Designing a minibinder for a DUF5615 domain

The binder covers a mixed surface of helix, strand and loop on a DUF5615 domain-containing protein from Actinomycetes. Every structure and every change in binding described here comes from computation, not measurement.

The target: MRCRFWPPRKLLIDECLSARLCGLLAEIGHDAVHVGDLGLLGKPDADVMAAAKEDERVVISADTDFGELLAKSGAALPSVVLLRRPGKTPEEQAAVLKATQ

The starting binder, 83 residues long: QEYKVERLDIPATEKSYKKVFRESLKFLKKLDKLDLPSPPMFEIHYDKKKRRIIIYLVLKGKGVEEAIKLFKKFKKKVKKILQ

Predicted starting complex, target first:
Amino acid sequence: MRCRFWPPRKLLIDECLSARLCGLLAEIGHDAVHVGDLGLLGKPDADVMAAAKEDERVVISADTDFGELLAKSGAALPSVVLLRRPGKTPEEQAAVLKATQ
Amino acid sequence: QEYKVERLDIPATEKSYKKVFRESLKFLKKLDKLDLPSPPMFEIHYDKKKRRIIIYLVLKGKGVEEAIKLFKKFKKKVKKILQ
């Protein structure tokens, strides 16, 4: 294994990504929850961000429009991982995140 | 299945994190235009306790040199913002 600068993380998976990703990430040691599991589906992005900040979770998203709205808000920004043009399957998405370990 | 990880770790403030975050979105739009062999991953966060911004770009596959060059230019812009 390579040098670990990517320890197991607390993650919040945005609604644009499948909840199935949470299980795949748990298999590689992350504590991942989906916005749906927190009752945040359809809620403003600010609510998602506040939840991520409060629970010290890194937000995982594929949506740069989400990032643009955050940058304009007055709220403090959480840590964010943006997957660029991700594969369509949660398995492909998890593989990219696994490479960071 | 070889990955390359590019990193920036630099002193910052929460206010400057917003500026850097905006600059990173511009970088990502440029990155999206490149014909990369696999989807990249980008992470940005602000460590409030240590007052540092940490950024990672993860690239997979061959032919990613242009993305690395673009990231190096982005790093220079971030350093200028934080001066």

At the outset, the binder's second strand pairs with the target's strand from Val80 to Arg84, while its first helix lies across the target's Gly67, Ala71 and Leu77. Each design swaps binder residues in the working design, the best so far, and is compared with it. Residues belong to the binder unless assigned to the target.

1. Does swapping Asp32 to Val leave binding better or worse? Far worse, by prediction. Asp32, in the first helix, forms a salt bridge with the target's Arg84 and a backbone hydrogen bond to its Arg85. Valine has no charge to offer this basic patch, a likely cause, though the complex cannot be modelled reliably.

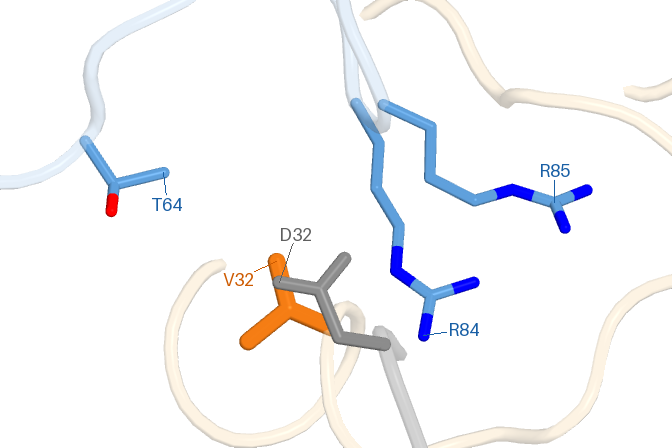
Asp32 to Val near the target's Thr64, Arg84 and Arg85, with the old side chain gray, the new one orange and target residues blue. In every panel, a dashed line is a polar contact in that particular model; some don't hold up in repeat predictions, and the text doesn't count them.

2. What's the verdict on Phe42 to Trp? Unfavorable: weaker predicted binding. Phe42, in the second strand, hydrogen-bonds backbone to backbone with the target's Leu82. Tryptophan could in principle do the same, so its bulk may be the trouble, but no dependable placement emerges to check this.

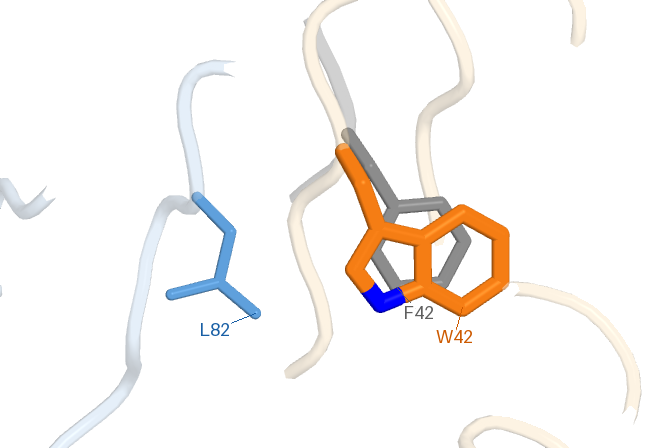
Phe42 to Trp beside the target's Leu82.

3. If I introduce Phe21 to Glu, Leu25 to Pro and Lys29 to Met, does binding go down? Yes, the prediction drops steeply. In the first helix, Phe21 rests against the target's Gly67, Ala71, Leu77 and Val80, Leu25 meets its Gly67 and Glu68, and Lys29 pairs with that glutamate. A charge on a greasy patch, a helix-breaking proline and a lost salt bridge could each hurt, and the new arrangement is uncertain.

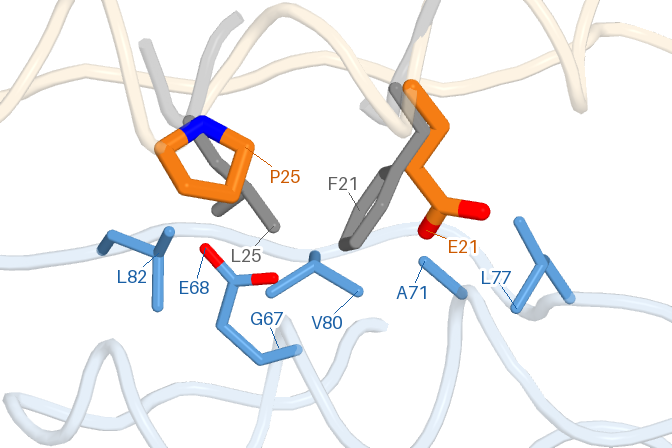
Phe21 to Glu and Leu25 to Pro, laid onto the earlier design's pose, near the target's Gly67, Glu68, Ala71, Leu77 and Val80.

4. Does Phe42 to Gly strengthen or weaken the complex? It is predicted to weaken it, again leaving no trustworthy model of the pairing with the target's Leu82. Since enlarging and removing the side chain both cost something, phenylalanine may be the size that supports this strand.

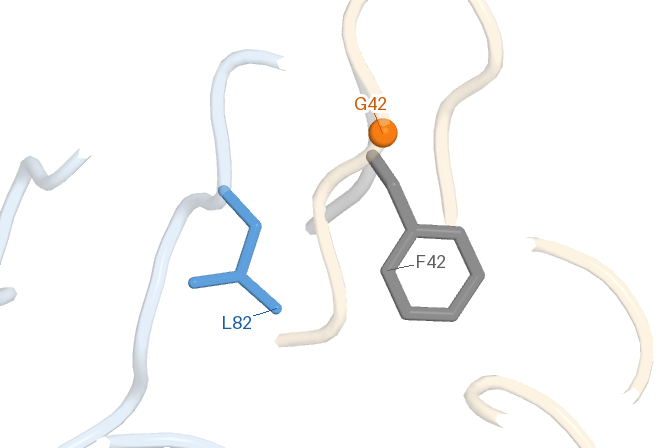
Phe42 to Gly next to the target's Leu82.

5. Does Pro40 to Thr reduce binding? No, computed binding increases. Threonine keeps the backbone hydrogen bond to the target's Arg84, although Pro40 and Leu28 no longer nestle against that residue, and Leu34 gains a backbone bond to the target's Arg85. Threonine probably suits a strand better than proline does. This becomes the working design.

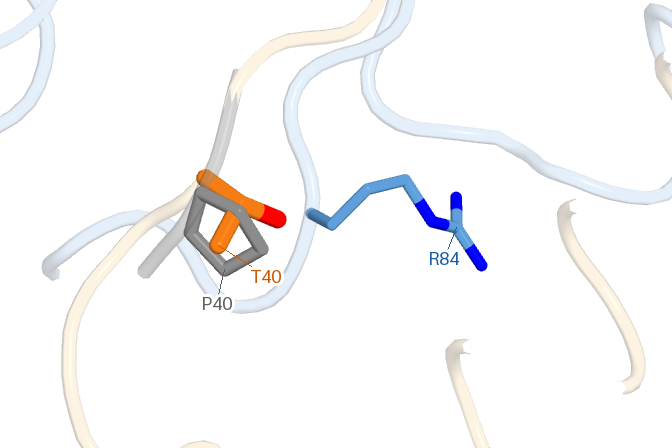
Pro40 to Thr alongside the target's Arg84.

6. Is binding better or worse with Leu34 to Tyr, Ser38 to Glu and Tyr56 to Arg? Neither; it is predicted to be about equal. Glu38 forms salt bridges with the target's Arg84 and Arg85. In the third strand, Arg56 trades a bond to the backbone of the target's Phe5 for contact with its Trp6 and Thr100. Positions 32 and 34 lose their backbone bonds to the target's Arg85, so gains and losses may cancel. The swaps are dropped.

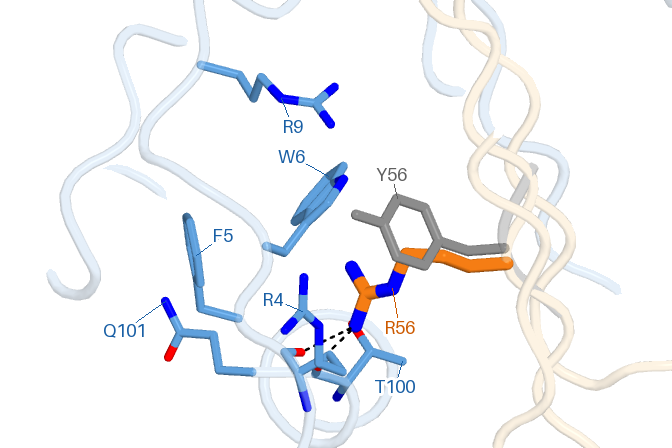
Tyr56 to Arg among the target's Phe5, Trp6 and Thr100.

7. What's the verdict on Arg22 to Leu? Favorable: stronger predicted binding. From the first helix, arginine hydrogen-bonds to the backbone of the target's Ala71, whereas leucine settles against its Glu68, Ala71 and Lys72. Covering alanine and the carbon stems of the longer side chains seems worth more than that bond. Lys29 also gains a salt bridge to the target's Asp65. The swap is carried forward.

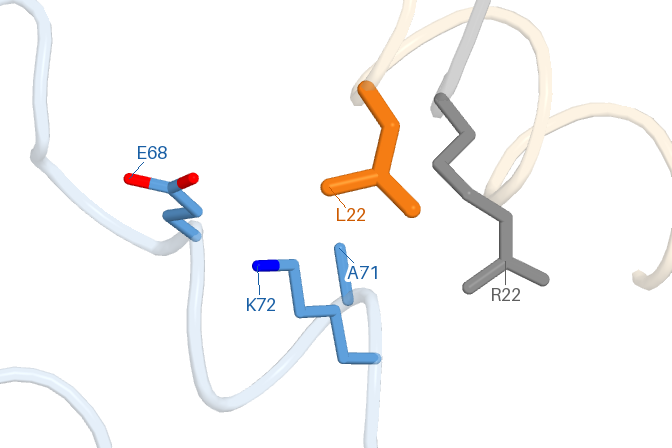
Arg22 to Leu by the target's Glu68, Ala71 and Lys72.

8. If I introduce Leu34 to Val, His45 to Pro and Tyr46 to His, does binding go down? Yes, it drops in the model. Val34 keeps the backbone bond to the target's Arg85 and His46 reaches its Ala76, but Pro45 loses histidine's hydrogen bond to its Ser79. The binder shifts, and Tyr17 leaves the target's Leu77 and Pro78. Proline within the pairing strand is a plausible, unproven culprit.

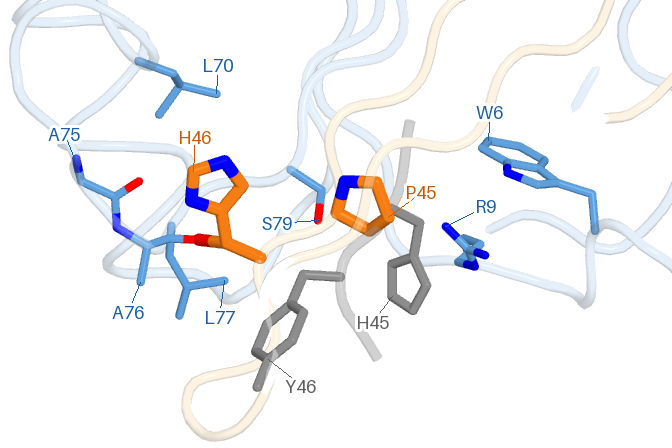
Tyr46 to His and His45 to Pro near the target's Ala76, Leu77 and Ser79.

9. Does Tyr3 to Ile strengthen or weaken the complex? The prediction is that it weakens it. Either residue, near the binder's N-terminus, touches the target's Ala99, while Leu22 now loses the target's Glu68 and Lys72. A broad ring may suit this spot better, but the local contacts do not explain the decline.

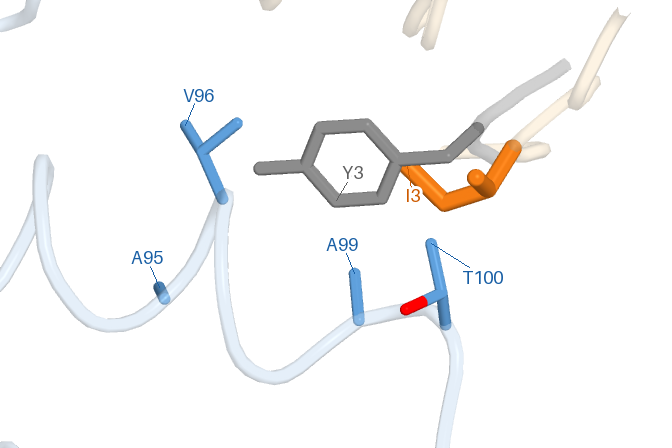
Tyr3 to Ile near the target's Val96, Ala99 and Thr100.

10. Do Glu43 to Ala and His45 to Glu reduce binding? No, they are expected to increase it. Ala43 lets go of the target's Trp6 but stays against its Val81. Glu45 still touches the target's Ser79, and adds a hydrogen bond to its Trp6 and a salt bridge with its Arg9. The acid seems better placed farther along the strand, though neither swap is tested alone. Both join the working design.

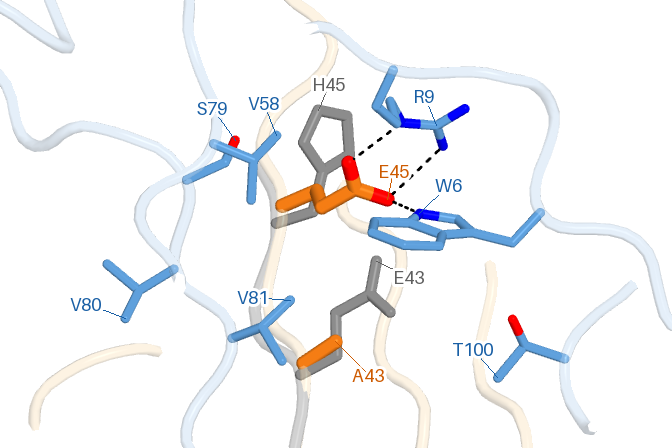
His45 to Glu and Glu43 to Ala facing the target's Trp6, Arg9, Ser79 and Val81.

11. Do Tyr17 to Val, Tyr46 to His and Tyr56 to Arg leave binding better or worse? Much worse, as computed. Tyr17, in the first helix, leans on the target's Leu77 and Pro78 and bonds to the latter's backbone; valine meets only its Gly74. His46 keeps the backbone bond to the target's Ser79, while Arg56 no longer lies against its Phe5 and Trp6. Arg56 also appears in the neutral design 6, so suspicion falls more on losing Tyr17.

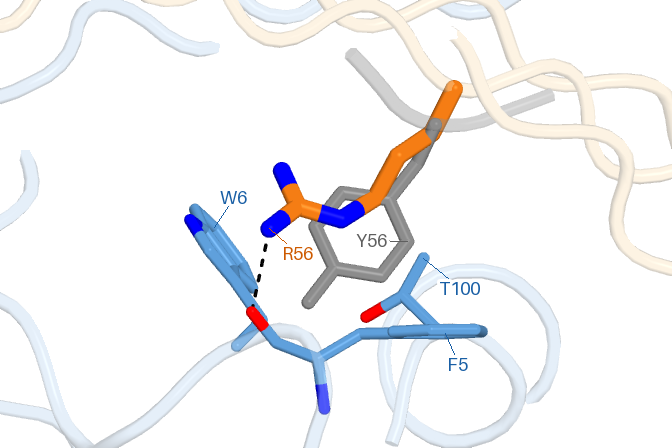
Tyr56 to Arg beside the target's Phe5, Trp6 and Thr100.

12. What's the verdict on Tyr3 to Trp, Tyr56 to Met and Val58 to Leu? Favorable: binding is predicted to strengthen. Trp3 keeps the target's Ala99 but not its Val96, and Leu58 reaches that alanine, which valine only grazes. Met56 gives up a backbone bond to the target's Phe5 and spans its Phe5, Trp6 and Thr100. Together they probably cover this largely nonpolar patch better, and all three are kept.

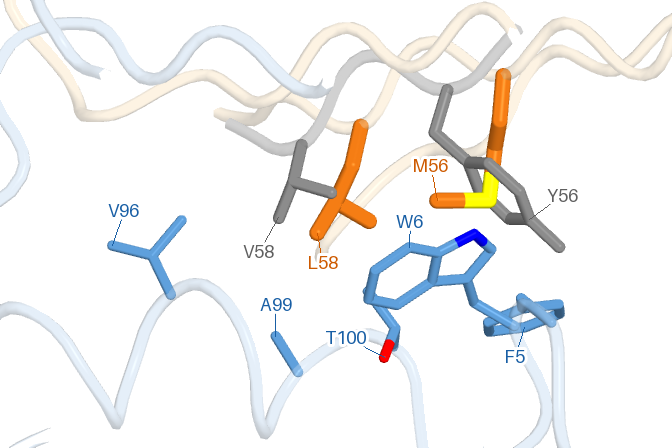
Tyr56 to Met and Val58 to Leu near the target's Phe5, Trp6, Ala99 and Thr100.

13. If I introduce Lys18 to Gly, Phe42 to Ser and Glu45 to Asp, does binding go down? Yes, it falls sharply in the prediction. Gly18 loses the target's Leu77, and Asp45 keeps its Arg9 but not its Trp6. Ser42 still pairs with the target's Leu82, yet the binder shifts and Tyr17 slips off the target's Leu77 and Pro78. Glycine in a helix and another replacement of Phe42 are both suspects.

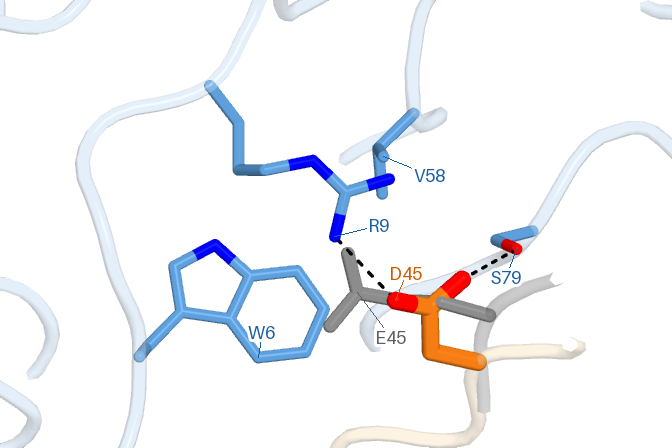
Glu45 to Asp with the target's Trp6, Arg9 and Ser79.

14. Do Lys18 to Trp and Pro39 to His strengthen or weaken the complex? They weaken it greatly, in the model. Trp18 finds no lasting contact to replace lysine's with the target's Leu77. Pro39, in the loop before the second strand, sits against the target's Arg85 and Val96, whereas histidine only brushes the arginine. Asp35 and Leu36 lose that arginine too, suggesting a disturbed loop.

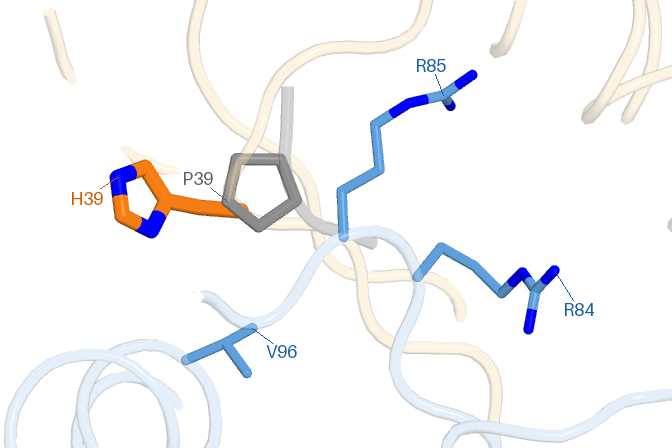
Pro39 to His near the target's Arg84, Arg85 and Val96.

15. Does Pro37 to Ser reduce binding? Yes, predicted binding falls. This loop proline hardly meets the target's Arg85, and serine makes no steady contact. Farther off, Glu14 loses its salt bridge with the target's Lys53, and Tyr17 its hold on the target's Leu77 and Pro78. The effect looks indirect, and the contacts leave its cause unclear.

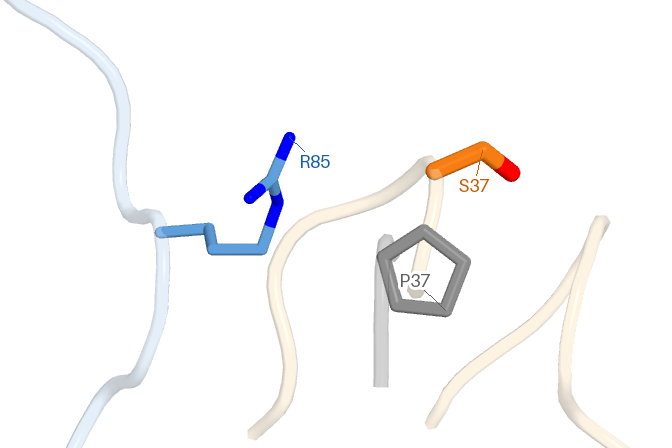
Pro37 to Ser near the target's Arg85.

16. Is binding better or worse with Asp35 to Glu and Met41 to Asn? It is predicted to be far worse. Glu35 loses the loop's salt bridge with the target's Arg85. Met41 reaches from the second strand into the target's Trp6, Val81, Leu83, Leu97 and Thr100, while the shorter, polar asparagine turns to its Arg84 and Val96. Vacating that hydrophobic pocket is likely costly, though the swaps may share the blame.

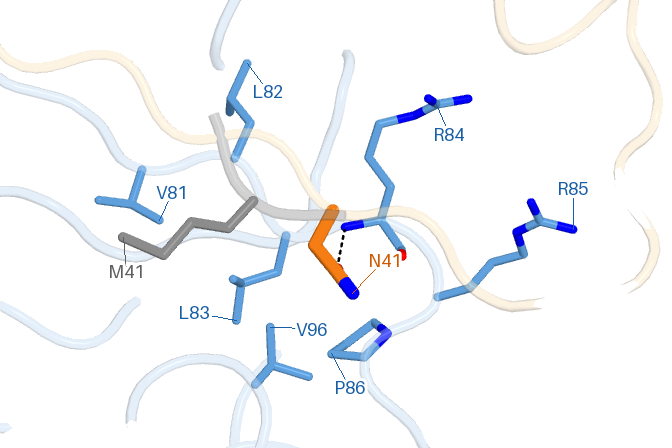
Met41 to Asn among the target's Val81, Leu83, Arg84 and Val96.

17. What's the verdict on Pro37 to Leu? Indifferent: no real predicted change, so proline stays. Leucine, like proline, only skims the target's Arg85. Since leucine is tolerated and serine is not, nonpolar character may matter more here than proline's rigidity.

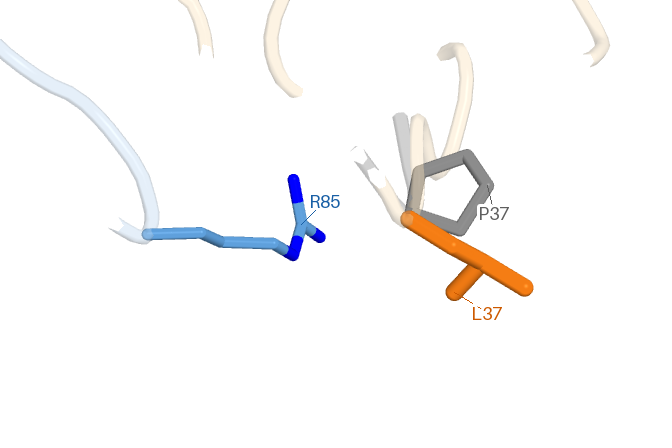
Pro37 to Leu close to the target's Arg85.

18. If I introduce Phe21 to Tyr and Leu25 to Ala, does binding go down? No, computed binding holds steady. Tyr21 keeps the ring against the target's Leu70, Leu77 and Val80 and adds a hydrogen bond to the backbone of its Pro78. Ala25 gives up most of leucine's contact with the target's Gly67 and Ala71, perhaps offsetting that gain. Neither swap is kept.

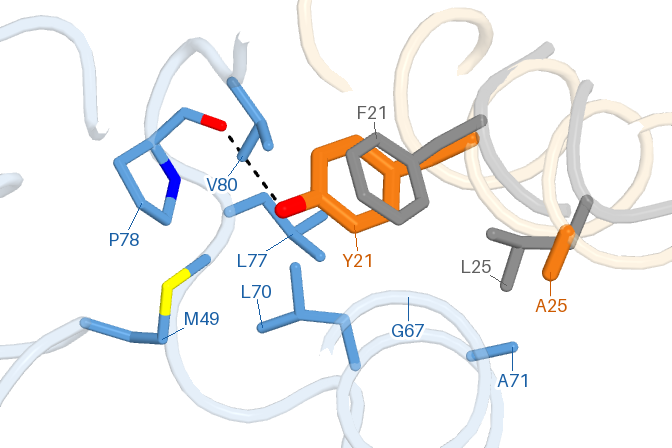
Phe21 to Tyr and Leu25 to Ala near the target's Gly67, Leu70, Ala71, Leu77, Pro78 and Val80.

19. Do Arg7 to Asn, Glu14 to Arg and Glu45 to Asp strengthen or weaken the complex? They are predicted to do neither, and are set aside. Position 7, in the first strand, stays marginal to the target's Phe5. Arg14 exchanges a salt bridge with the target's Lys53 for a bond to the backbone of its Leu77. Asp45 still engages the target's Trp6, Arg9 and Ser79, suggesting that the other swaps drive the loss in design 13.

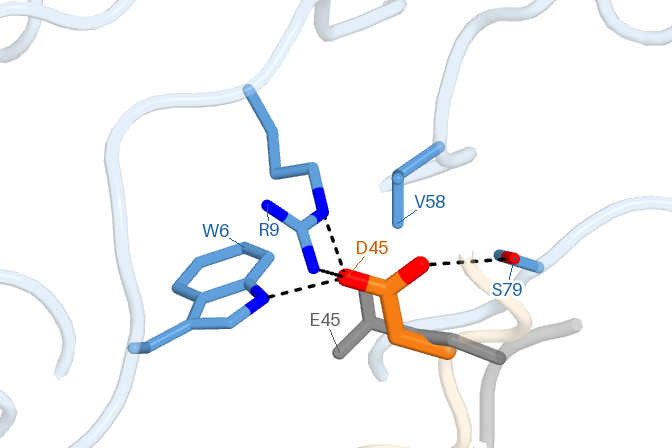
Glu45 to Asp by the target's Trp6, Arg9 and Ser79.

Design 12 is the best overall, with a confidently modelled interface and far stronger predicted binding than the start. It carries Tyr3 to Trp, Arg22 to Leu, Pro40 to Thr, Glu43 to Ala, His45 to Glu, Tyr56 to Met and Val58 to Leu.

Its sequence: QEWKVERLDIPATEKSYKKVFLESLKFLKKLDKLDLPSPTMFAIEYDKKKRRIIIMLLLKGKGVEEAIKLFKKFKKKVKKILQ

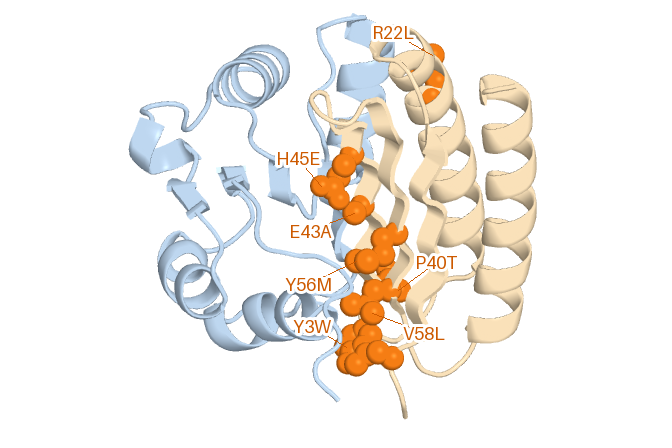
The whole final complex, with the target pale blue, the binder pale orange and side chains that differ from the start as orange spheres.

What does this target want from a binder? The predictions favor a strand, positions 40 to 46, paired with the target's Ser79 to Arg84. It does best with threonine at 40, a long hydrophobic side chain at 41, phenylalanine at 42, and a small residue at 43 together with an acid at 45 for the target's Arg9.

On the helix, they favor aromatic rings at 17 and 21 and Lys18 around the target's Leu77, with leucine at 22 over its Ala71. Aspartates at 32 and 35 complement the target's Arg84 and Arg85. Trp3, Met56 and Leu58 together suit the target's Phe5, Trp6, Ala99 and Thr100.

They disfavor removing the charge at 32, resizing Phe42, isoleucine at 3 and serine at 37. Less certainly, because these swaps come in groups, they warn against proline inside the helix or pairing strand, a charge at 21, a polar residue at 41, and replacing Tyr17, Lys18 or Pro39.